# Interface variants of an antibody Fv against heat-shock protein 101

The starting design is an antibody Fv modelled against heat-shock protein 101 from the Terrabacteria group. Its heavy-chain loops lie along a target helix, while the light chain reaches a neighbouring loop. None of these designs has been assayed, so all structures and effects on binding are model predictions.

Target sequence, possibly a single domain of the protein: MKCFSDPYLTLSFINTKLRDQYASLDVLCEDLNLNKEEVLKQLKTIDYIYDETKNAFVYRQMHSF

Starting design: VH: EVQLVQSGAEVKKPGASVKVSCKASGYNIIYFNLHWVRQAPGQGLEWIGYILPFPGDPTYRRKFQGRVTMTADTSTSTVYMELSSLRSEDTAVYYCARGLGNYDRGVVFAYWGQGTLVTVSS VL: DVQVTQSPSSLSASVGDRVTITCRSSQSLVDVSGINYLSWYLHKPGKAPQLLIYEASTRASGVPDRFSGSGSGTDFTLTISSLQPEDFATYYCQQYYSTPLTFGQGTKVEIK

The predicted pose of the binder on its target:
């Protein structure tokens, strides 16, 4: 499958699957036929970075609101 | 203001089905999981499962697998939970709940519906 | 499945008393970054549950500072420093380390 065009839908979908069903991003991407680098790129556009210790994409705030 | 408003109380006979609605306002439901939790009389809280309203992908606690169906209508901002083959032990108040966030805090239930009493009696 | 067990099952206390409720998990709820995946709720008959504490010790918005949470790993405590009449309720801990999400059996706090 491919990432959704909306990066926040991709975020919600991927993080839900990582929390409940997949032990790592690599396993998730292999099973769902997603391109890992494409997922990483898309979520980086909304300031989300994969954290291996949490097995989740987490927000990396660049500056305060 | 995030609000979750549920459908009214239901009385059902054993073997029937019930469909409870949860209408969300104050946020866009496609970005957040919506969970269902129930409480039988004299019992504690029991998690049933959740749905990601887009693309409509539910996850159910194993004991409910095969009897529960969760769906979402994003055009009306409404999530539904249907429980089939009802038994007397399914008598409970059913709550929809949304987490504080949309991932690890997505299971920290900050927002709750008012509850729907479902009574199953012969 | 991760089970959480509360103690006591019920208690009676007077207004102004300090109340402690414990929650013990069958597995550690702390991750490598030190985050504890445990929350506390207040539940009154006829009302929806109300979130009090998450991440073991963080108060939810609008929760009075007489409520505090502590603990790490498998042992957690909710403390009400000075019990108020509106604190008559049943309290639940909930683990959210893994699915299925599970709640403690509840602790009923009765005001004398």
């Amino acid at each position: 499958m491919k990432c959704f065009s909306d990066p926040y839908l991709t975020l919600s979908f991927i993080n839900t699957k990582l929390r409940d069903q997949y032990a790592s991003l690599d396993v998730l991407c292999e099973d769902l036929n997603l391109n890992k680098e494409e997922v990483l790129k898309q979520l980086k556009t909304i300031d989300y970075i994969y954290d291996e210790t949490k097995n989740a994409f987490v927000y990396r705030q660049m500056h305060s609101f | 203001e995030v609000q979750l408003v549920q459908s009214g109380a239901e009385v059902k006979k054993p073997g029937a089905s019930v469909k409870v609605s949860c209408k969300a306002s104050g946020y866009n439901i496609i970005y957040f999981n919506l969970h269902w939790v129930r409480q039988a009389p004299g019992q504690g809280l029991e998690w049933i499962g959740y749905i990601l309203p887009f693309p409509g992908d539910p996850t159910y606690r194993r004991k409910f697998q095969g009897r529960v169906t969760m769906t979402a209508d994003t055009s009306t901002s409404t999530v539904y939970m249907e429980l089939s083959s009802l038994r007397s032990e399914d008598t409970a108040v059913y709550y929809c709940a949304r987490g504080l966030g949309n991932y690890d805090r997505g299971v920290v239930f900050a927002y709750w519906g008012q509850g729907t009493l479902v009574t199953v009696s012969s | 499945d991760v089970q959480v067990t509360q103690s006591p099952s019920s208690l009676s206390a007077s207004v102004g008393d300090r109340v402690t409720i414990t929650c013990r998990s069958s597995q550690s709820l702390v991750d490598v970054s030190g985050i504890n995946y445990l929350s506390w709720y207040l539940h009154k008959p006829g009302k929806a549950p109300q979130l009090l504490i998450y991440e073991a010790s963080t108060r939810a918005s609008g929760v009075p500072d007489r409520f505090s949470g502590s603990g790490s790993g498998t042992d957690f405590t909710l403390t009400i420093s000075s019990l108020q009449p509106e604190d008559f309720a049943t309290y639940y801990c909930q683990q959210y380390y893994s699915t299925p999400l599970t709640f403690g059996q509840g602790t009923k706090v009765e005001i004398k």

Numbering is sequential along each chain and follows no antibody scheme. Binder residues are labelled heavy or light.

At one end of the helix, heavy I30 rests against target L9. Heavy Y31 lies against target Y8 and L9, hydrogen-bonds to target D6 and uses its backbone to bond with target S12. In CDR-H2, heavy L52, F54 and P55 cover a largely nonpolar surface formed by target F4, L9, S12 and F13.

Farther along, the interface turns polar. Heavy N33 hydrogen-bonds to target T16, heavy Y50 does so to target D20, and heavy D57 forms a salt bridge with target K17. Heavy Y103 and V107 in CDR-H3 meet target R19, and light V32 touches target T53. Each variant is made from, and compared with, the best design so far, called the template.

## 1. Heavy I30→L, F54→L and D57→Y

The variant combining heavy I30→L, F54→L and D57→Y is a poorer predicted binder, and the starting design remains the template. In the template, heavy I30 and F54 both contact target L9, F54 also reaches target F4, and heavy D57 pairs with target K17. The edits remove an aromatic ring from the nonpolar patch and the charge from the salt bridge. Either loss could matter, but the model cannot place the variant reliably, so its contacts are unknown.

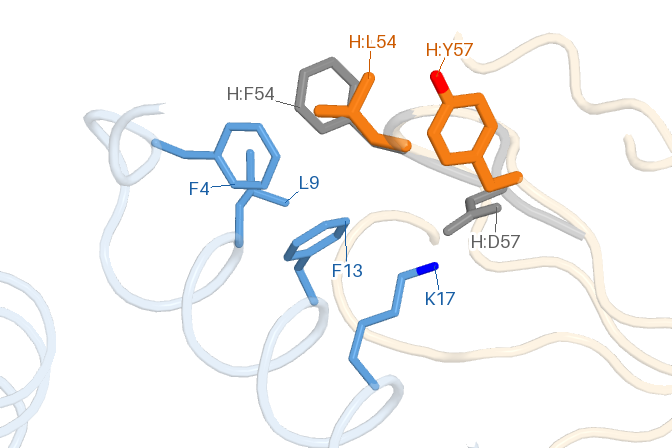
Heavy D57→Y and F54→L are laid onto the template's pose near target F4, L9, F13 and K17, with old side chains in gray, new ones in orange and target residues in blue. The close-ups each come from a single predicted structure, whose polar contacts are dashed; the text goes by what most predictions agree on, which may be fewer bonds.

## 2. Heavy N33→D and P55→V, light V32→S

Heavy N33→D, heavy P55→V and light V32→S together leave predicted binding about the same, and the template is retained. In CDR-H1, heavy D33 trades the hydrogen bond to target T16 for a salt bridge with target R19. Heavy V55 still touches target F4 but loses F13, and the smaller light S32 only grazes target T53. A gain from charge pairing may offset the reduced packing, although the individual effects are not separated.

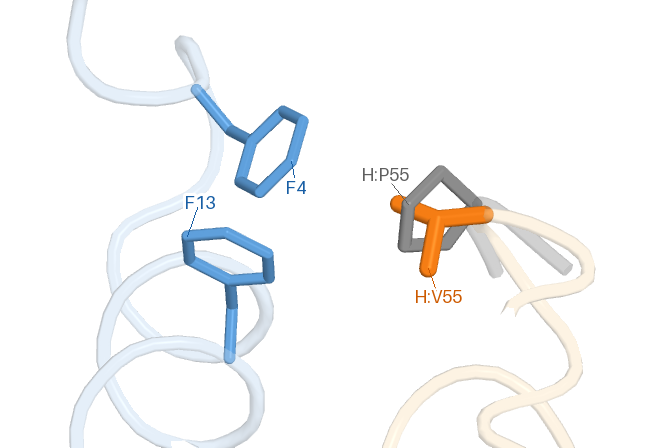
Heavy P55→V is shown with target F4 and F13.

## 3. Light T99→Y

Light T99→Y, in CDR-L3, is predicted to impair binding and is not kept. The threonine makes only marginal contact with target D20, and the tyrosine variant has no dependable modelled pose. With little contact to lose, a plausible inference is that the large ring fits badly at this edge of the interface.

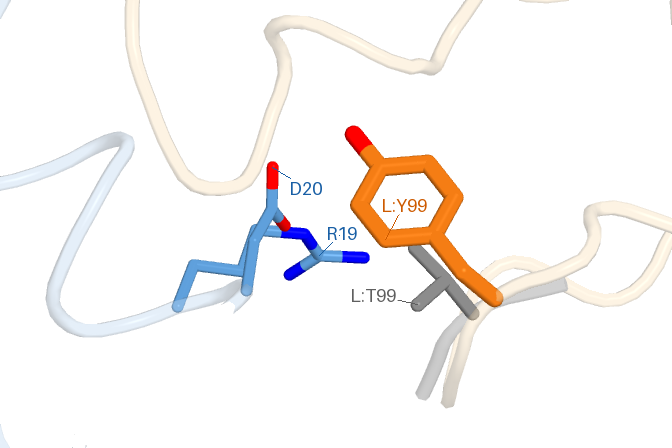
Light T99→Y is shown with target R19 and D20.

## 4. Heavy Y50→R and F54→P

With heavy Y50→R and F54→P, the Fv is less likely to bind, by the model, so the template stands. Heavy Y50 lies across target T16 and D20 and hydrogen-bonds to the latter, while heavy F54 covers target F4 and L9. Arginine could in principle pair with target D20, but it also brings positive charge near target R19. Proline removes the aromatic surface and constrains the CDR-H2 backbone. The variant's placement is too uncertain to test either explanation.

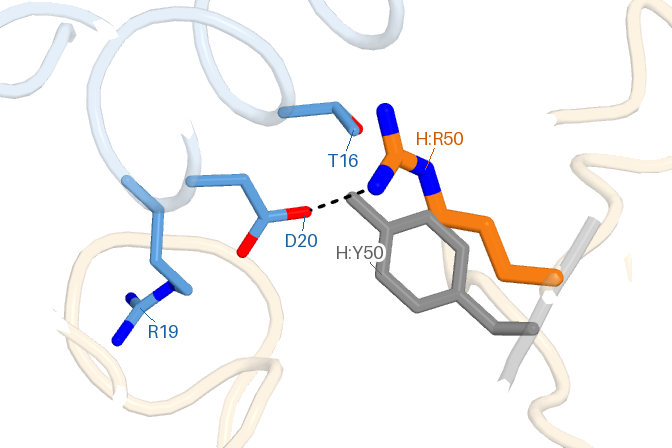
Heavy Y50→R appears beside target T16, R19 and D20.

## 5. Light V32→T and S33→R

The CDR-L1 edits light V32→T and S33→R give a poorer predicted binder, and neither is carried forward. In the template, light V32 sits against target T53 and light S33 skims target K54. No trustworthy pose emerges for the variant. Threonine makes a packing residue more polar, and arginine may be repelled by the target lysine, but the cause remains open.

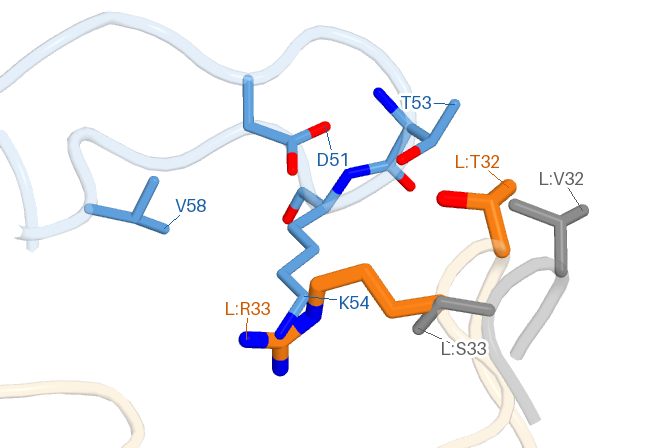
Light S33→R and V32→T are laid onto the template's pose near target D51, T53, K54 and V58.

## 6. Heavy Y50→F and L52→V

Heavy Y50→F with L52→V is predicted to impair binding, leaving the template unchanged. Phenylalanine lacks the hydroxyl through which heavy Y50 bonds to target D20. Valine has a shorter reach than heavy L52, which meets target S12 and F13. The new contacts cannot be assigned, but the result suggests that at least one of these CDR-H2 positions is sensitive even to a conservative edit.

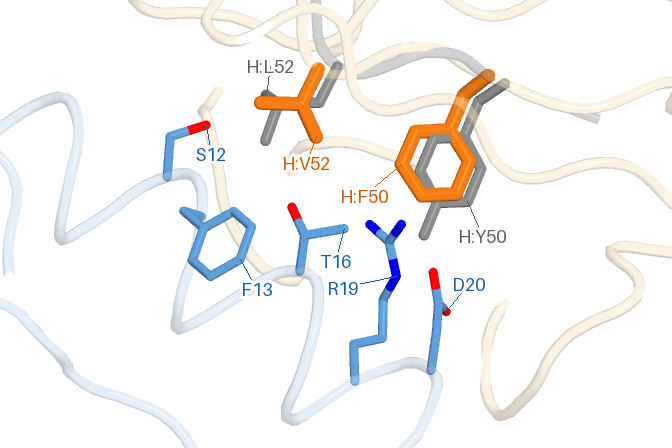
Heavy Y50→F and L52→V are shown with target S12, F13, T16, R19 and D20.

## 7. Heavy P55→N and Y103→S, light T99→V

The variant carrying heavy P55→N, heavy Y103→S and light T99→V is less likely to bind, by the model, and is set aside. In the template, heavy P55 contacts target F4 and F13, heavy Y103 lies against target N15 and Y48, and light T99 is just within reach of target D20. Both heavy-chain edits replace a ring with a small polar side chain, which probably costs packing. Without a reliable pose or separate variants, no single edit can be blamed.

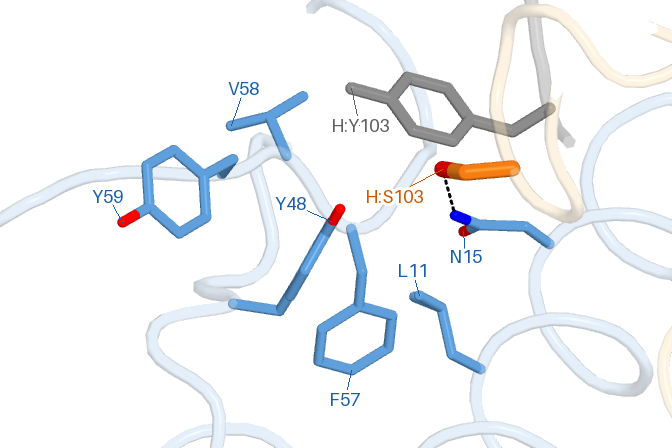
Heavy Y103→S is shown among target L11, N15, Y48, F57, V58 and Y59.

## 8. Heavy Y31→T, L52→F and Y103→E

Combining heavy Y31→T, L52→F and Y103→E yields a poorer predicted binder, so the edits are dropped. They remove the tyrosine that covers target Y8 and L9 and the one that meets target N15 and Y48. They also enlarge heavy residue 52 beside target S12 and F13. Lost aromatic contact and crowding are both plausible, though the model does not settle on an arrangement for this complex.

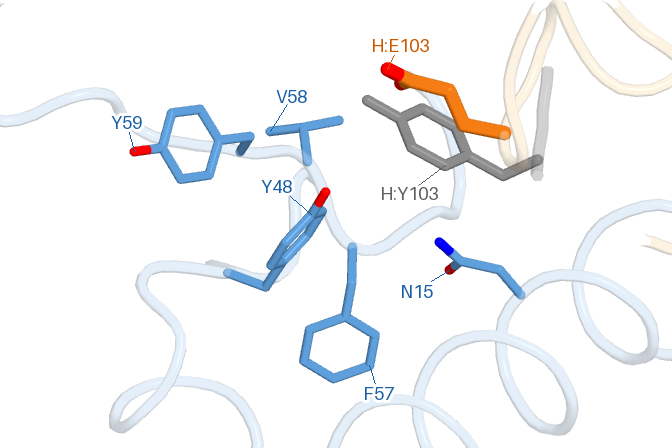
Heavy Y103→E is laid onto the template's pose near target N15, Y48, F57, V58 and Y59.

## 9. Heavy Y31→V

On its own, heavy Y31→V is predicted to impair binding, and the template keeps its tyrosine. That side chain offers a ring to target Y8 and L9 and a hydroxyl to target D6. Valine is shorter and cannot form a side-chain hydrogen bond. Although the variant's pose is uncertain, this single edit suggests that hydrophobicity alone is insufficient at this CDR-H1 position.

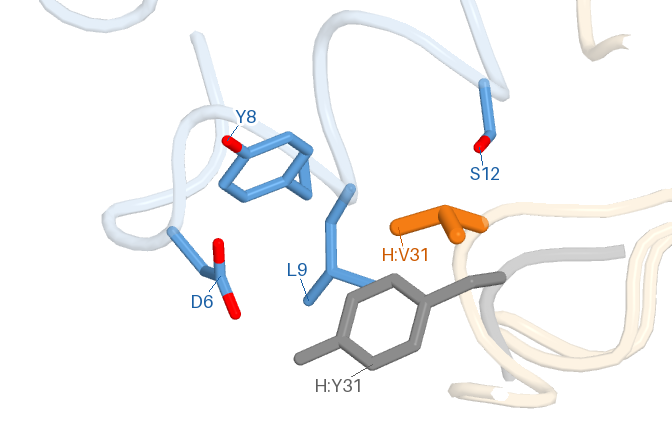
Heavy Y31→V appears with target D6, Y8, L9 and S12.

## 10. Heavy N33→D and G106→Y, light V32→S

The variant with heavy N33→D, heavy G106→Y and light V32→S is a far better predicted binder and becomes the template. Heavy D33 again exchanges the bond to target T16 for a salt bridge with target R19, and light S32 retains only slight contact with target T53. Heavy G106 brushes target R19, whereas Y106 has no persistent target contact. Elsewhere, heavy L52 gains contact with target T16, heavy R105 settles against target R19, and the backbone of heavy Y103 bonds to target N15. Heavy P55 loses target F4.

Variant 2 shares heavy N33→D and light V32→S, so the difference lies in keeping heavy P55, adding heavy Y106, or both. Keeping the proline may let the benefit of the salt bridge show, or the tyrosine may act indirectly on the shape of CDR-H3.

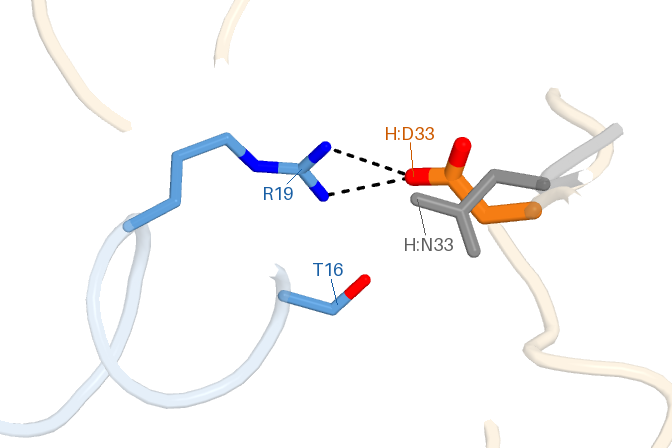
Heavy N33→D is shown with target T16 and R19.

## 11. Heavy P58→T

Heavy P58→T makes no appreciable difference to predicted binding and is not adopted. Neither proline nor threonine maintains contact with the target from this CDR-H2 position, which is consistent with the neutral result.

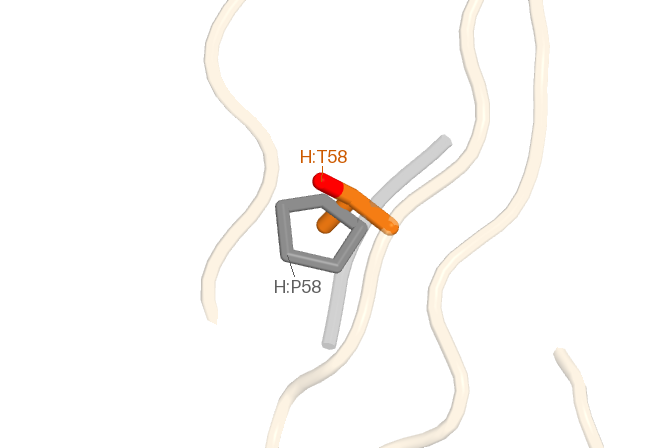
Heavy P58→T is shown with no target residue close enough to draw.

## 12. Heavy V107→L

Heavy V107→L makes the Fv far less likely to bind, by the model, and the template is retained. The valine rests against target R19, while the leucine variant cannot be positioned with confidence. Leucine is also nonpolar, but it is longer and branches farther from the backbone. So large a penalty suggests that space beside target R19 is tight, or that CDR-H3 depends on the shape of valine.

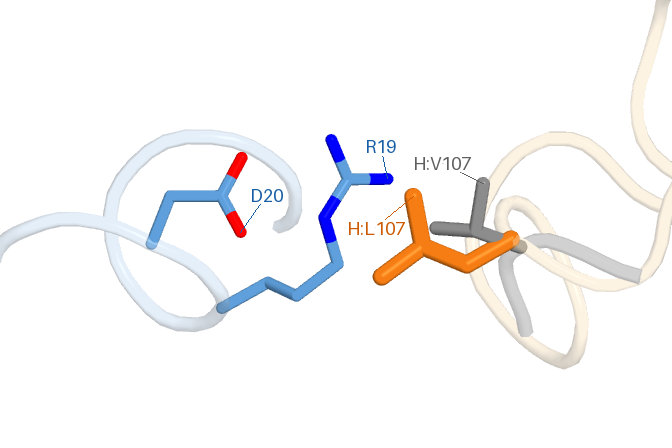
Heavy V107→L is laid onto the template's pose beside target R19 and D20.

## 13. Light L101→Y

Light L101→Y is predicted to improve binding, and this variant becomes the template. The leucine in CDR-L3 has no lasting target contact, whereas the tyrosine hydrogen-bonds to target R19 and D20. Nearby, light T99 now rests against target D20. Tyrosine probably suits the site because it reaches farther and ends in a hydroxyl, which can accept a hydrogen bond from arginine and donate one to aspartate.

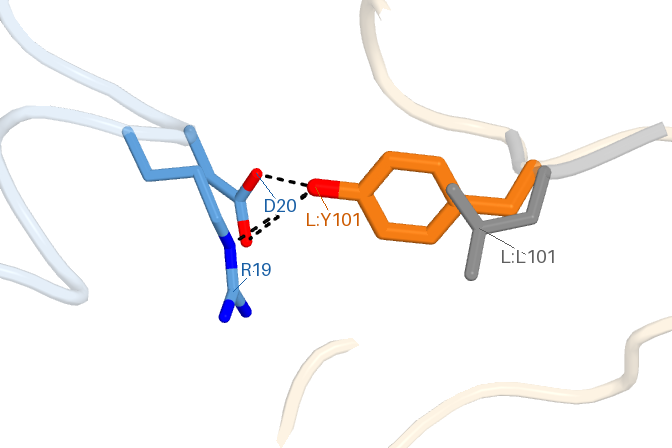
Light L101→Y appears with target R19 and D20.

## 14. Heavy D104→K and Y106→G

Heavy D104→K with Y106→G gives a better predicted binder, and both edits enter the template. Neither old residue holds a target contact, and heavy K104 and G106 only graze target R19. The larger changes occur elsewhere in CDR-H3. Heavy N102 gains a hydrogen bond to target N15. Heavy Y103 leaves target Y8 and L11 to lie against N15, and its backbone hydrogen bond moves from target N15 to R19.

The benefit therefore seems to come from a resettled loop, with neither edit isolated. The return to glycine also shows that heavy Y106 is dispensable, at least alongside heavy K104.

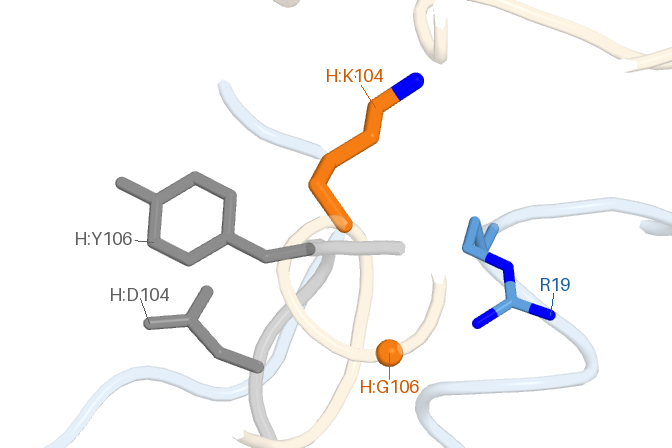
Heavy D104→K and Y106→G are shown near target R19, with the previous binder laid onto the new pose.

## 15. Heavy D57→F and V107→Q, light S32→Q

Heavy D57→F, heavy V107→Q and light S32→Q are together predicted to impair binding severely, and none is kept. Heavy F57 lies against target K17 but cannot form the salt bridge, and heavy Q107 loses most of the valine's contact with target R19. Light Q32, like the serine, scarcely meets target T53. Heavy N102 loses its bond to target N15. Heavy Y103 gains target L11 but gives up its packing against target R19 and its bond to the backbone of target K54. Variant 12 makes heavy position 107 a likely contributor, although the lost charge pair may also matter.

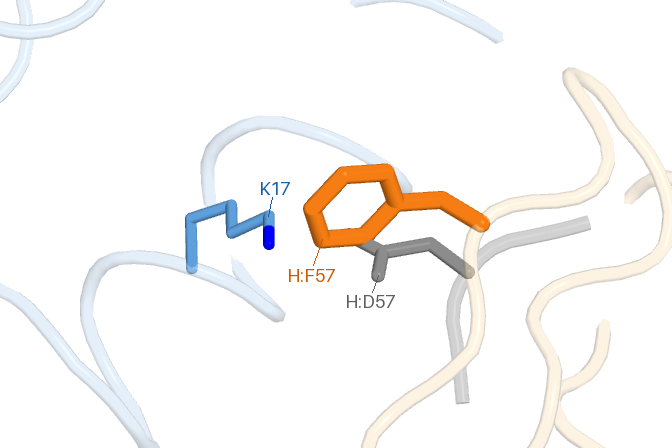
Heavy D57→F is shown with target K17.

## The resulting design and what the target favors

Variant 14 is the best design overall and a far better predicted binder than the start. It carries heavy N33→D, heavy D104→K, light V32→S and light L101→Y.

Final design: VH: EVQLVQSGAEVKKPGASVKVSCKASGYNIIYFDLHWVRQAPGQGLEWIGYILPFPGDPTYRRKFQGRVTMTADTSTSTVYMELSSLRSEDTAVYYCARGLGNYKRGVVFAYWGQGTLVTVSS VL: DVQVTQSPSSLSASVGDRVTITCRSSQSLVDSSGINYLSWYLHKPGKAPQLLIYEASTRASGVPDRFSGSGSGTDFTLTISSLQPEDFATYYCQQYYSTPYTFGQGTKVEIK

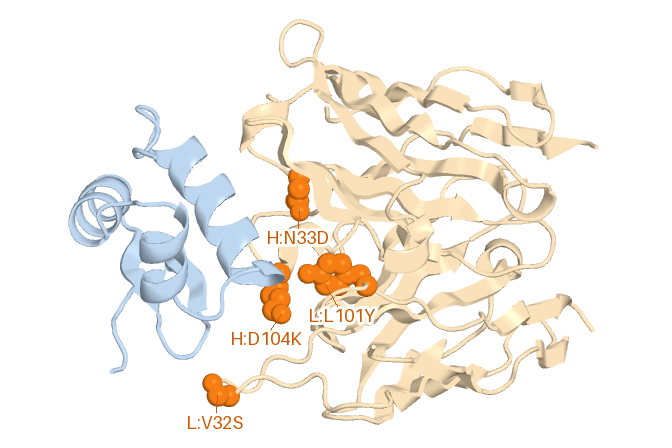
The final complex is shown with the target in pale blue, the binder in pale orange and the side chains that differ from the start as orange spheres.

The predictions favor nonpolar cover for target F4, Y8, L9 and F13, supplied by heavy I30, Y31, L52, F54 and P55, with heavy Y31 also bonding to target D6. At the charged end of the helix, they favor acidic side chains at heavy 33 and 57, opposite target R19 and K17. Tyrosines suit heavy 50 and light 101, where both bond to target D20 and the latter also to R19. In CDR-H3, the favored arrangement has a compact valine at heavy 107 against target R19, with heavy N102 and Y103 engaging target N15. Light D31 and S33 add acidic and small polar partners for target K54.

Single edits argue against valine at heavy 31, tyrosine at light 99 and especially leucine at heavy 107. Combined edits argue, less directly, against trimming the CDR-H2 side chains, removing the charge at heavy 57, replacing the ring at heavy 103 or placing arginine beside target K54.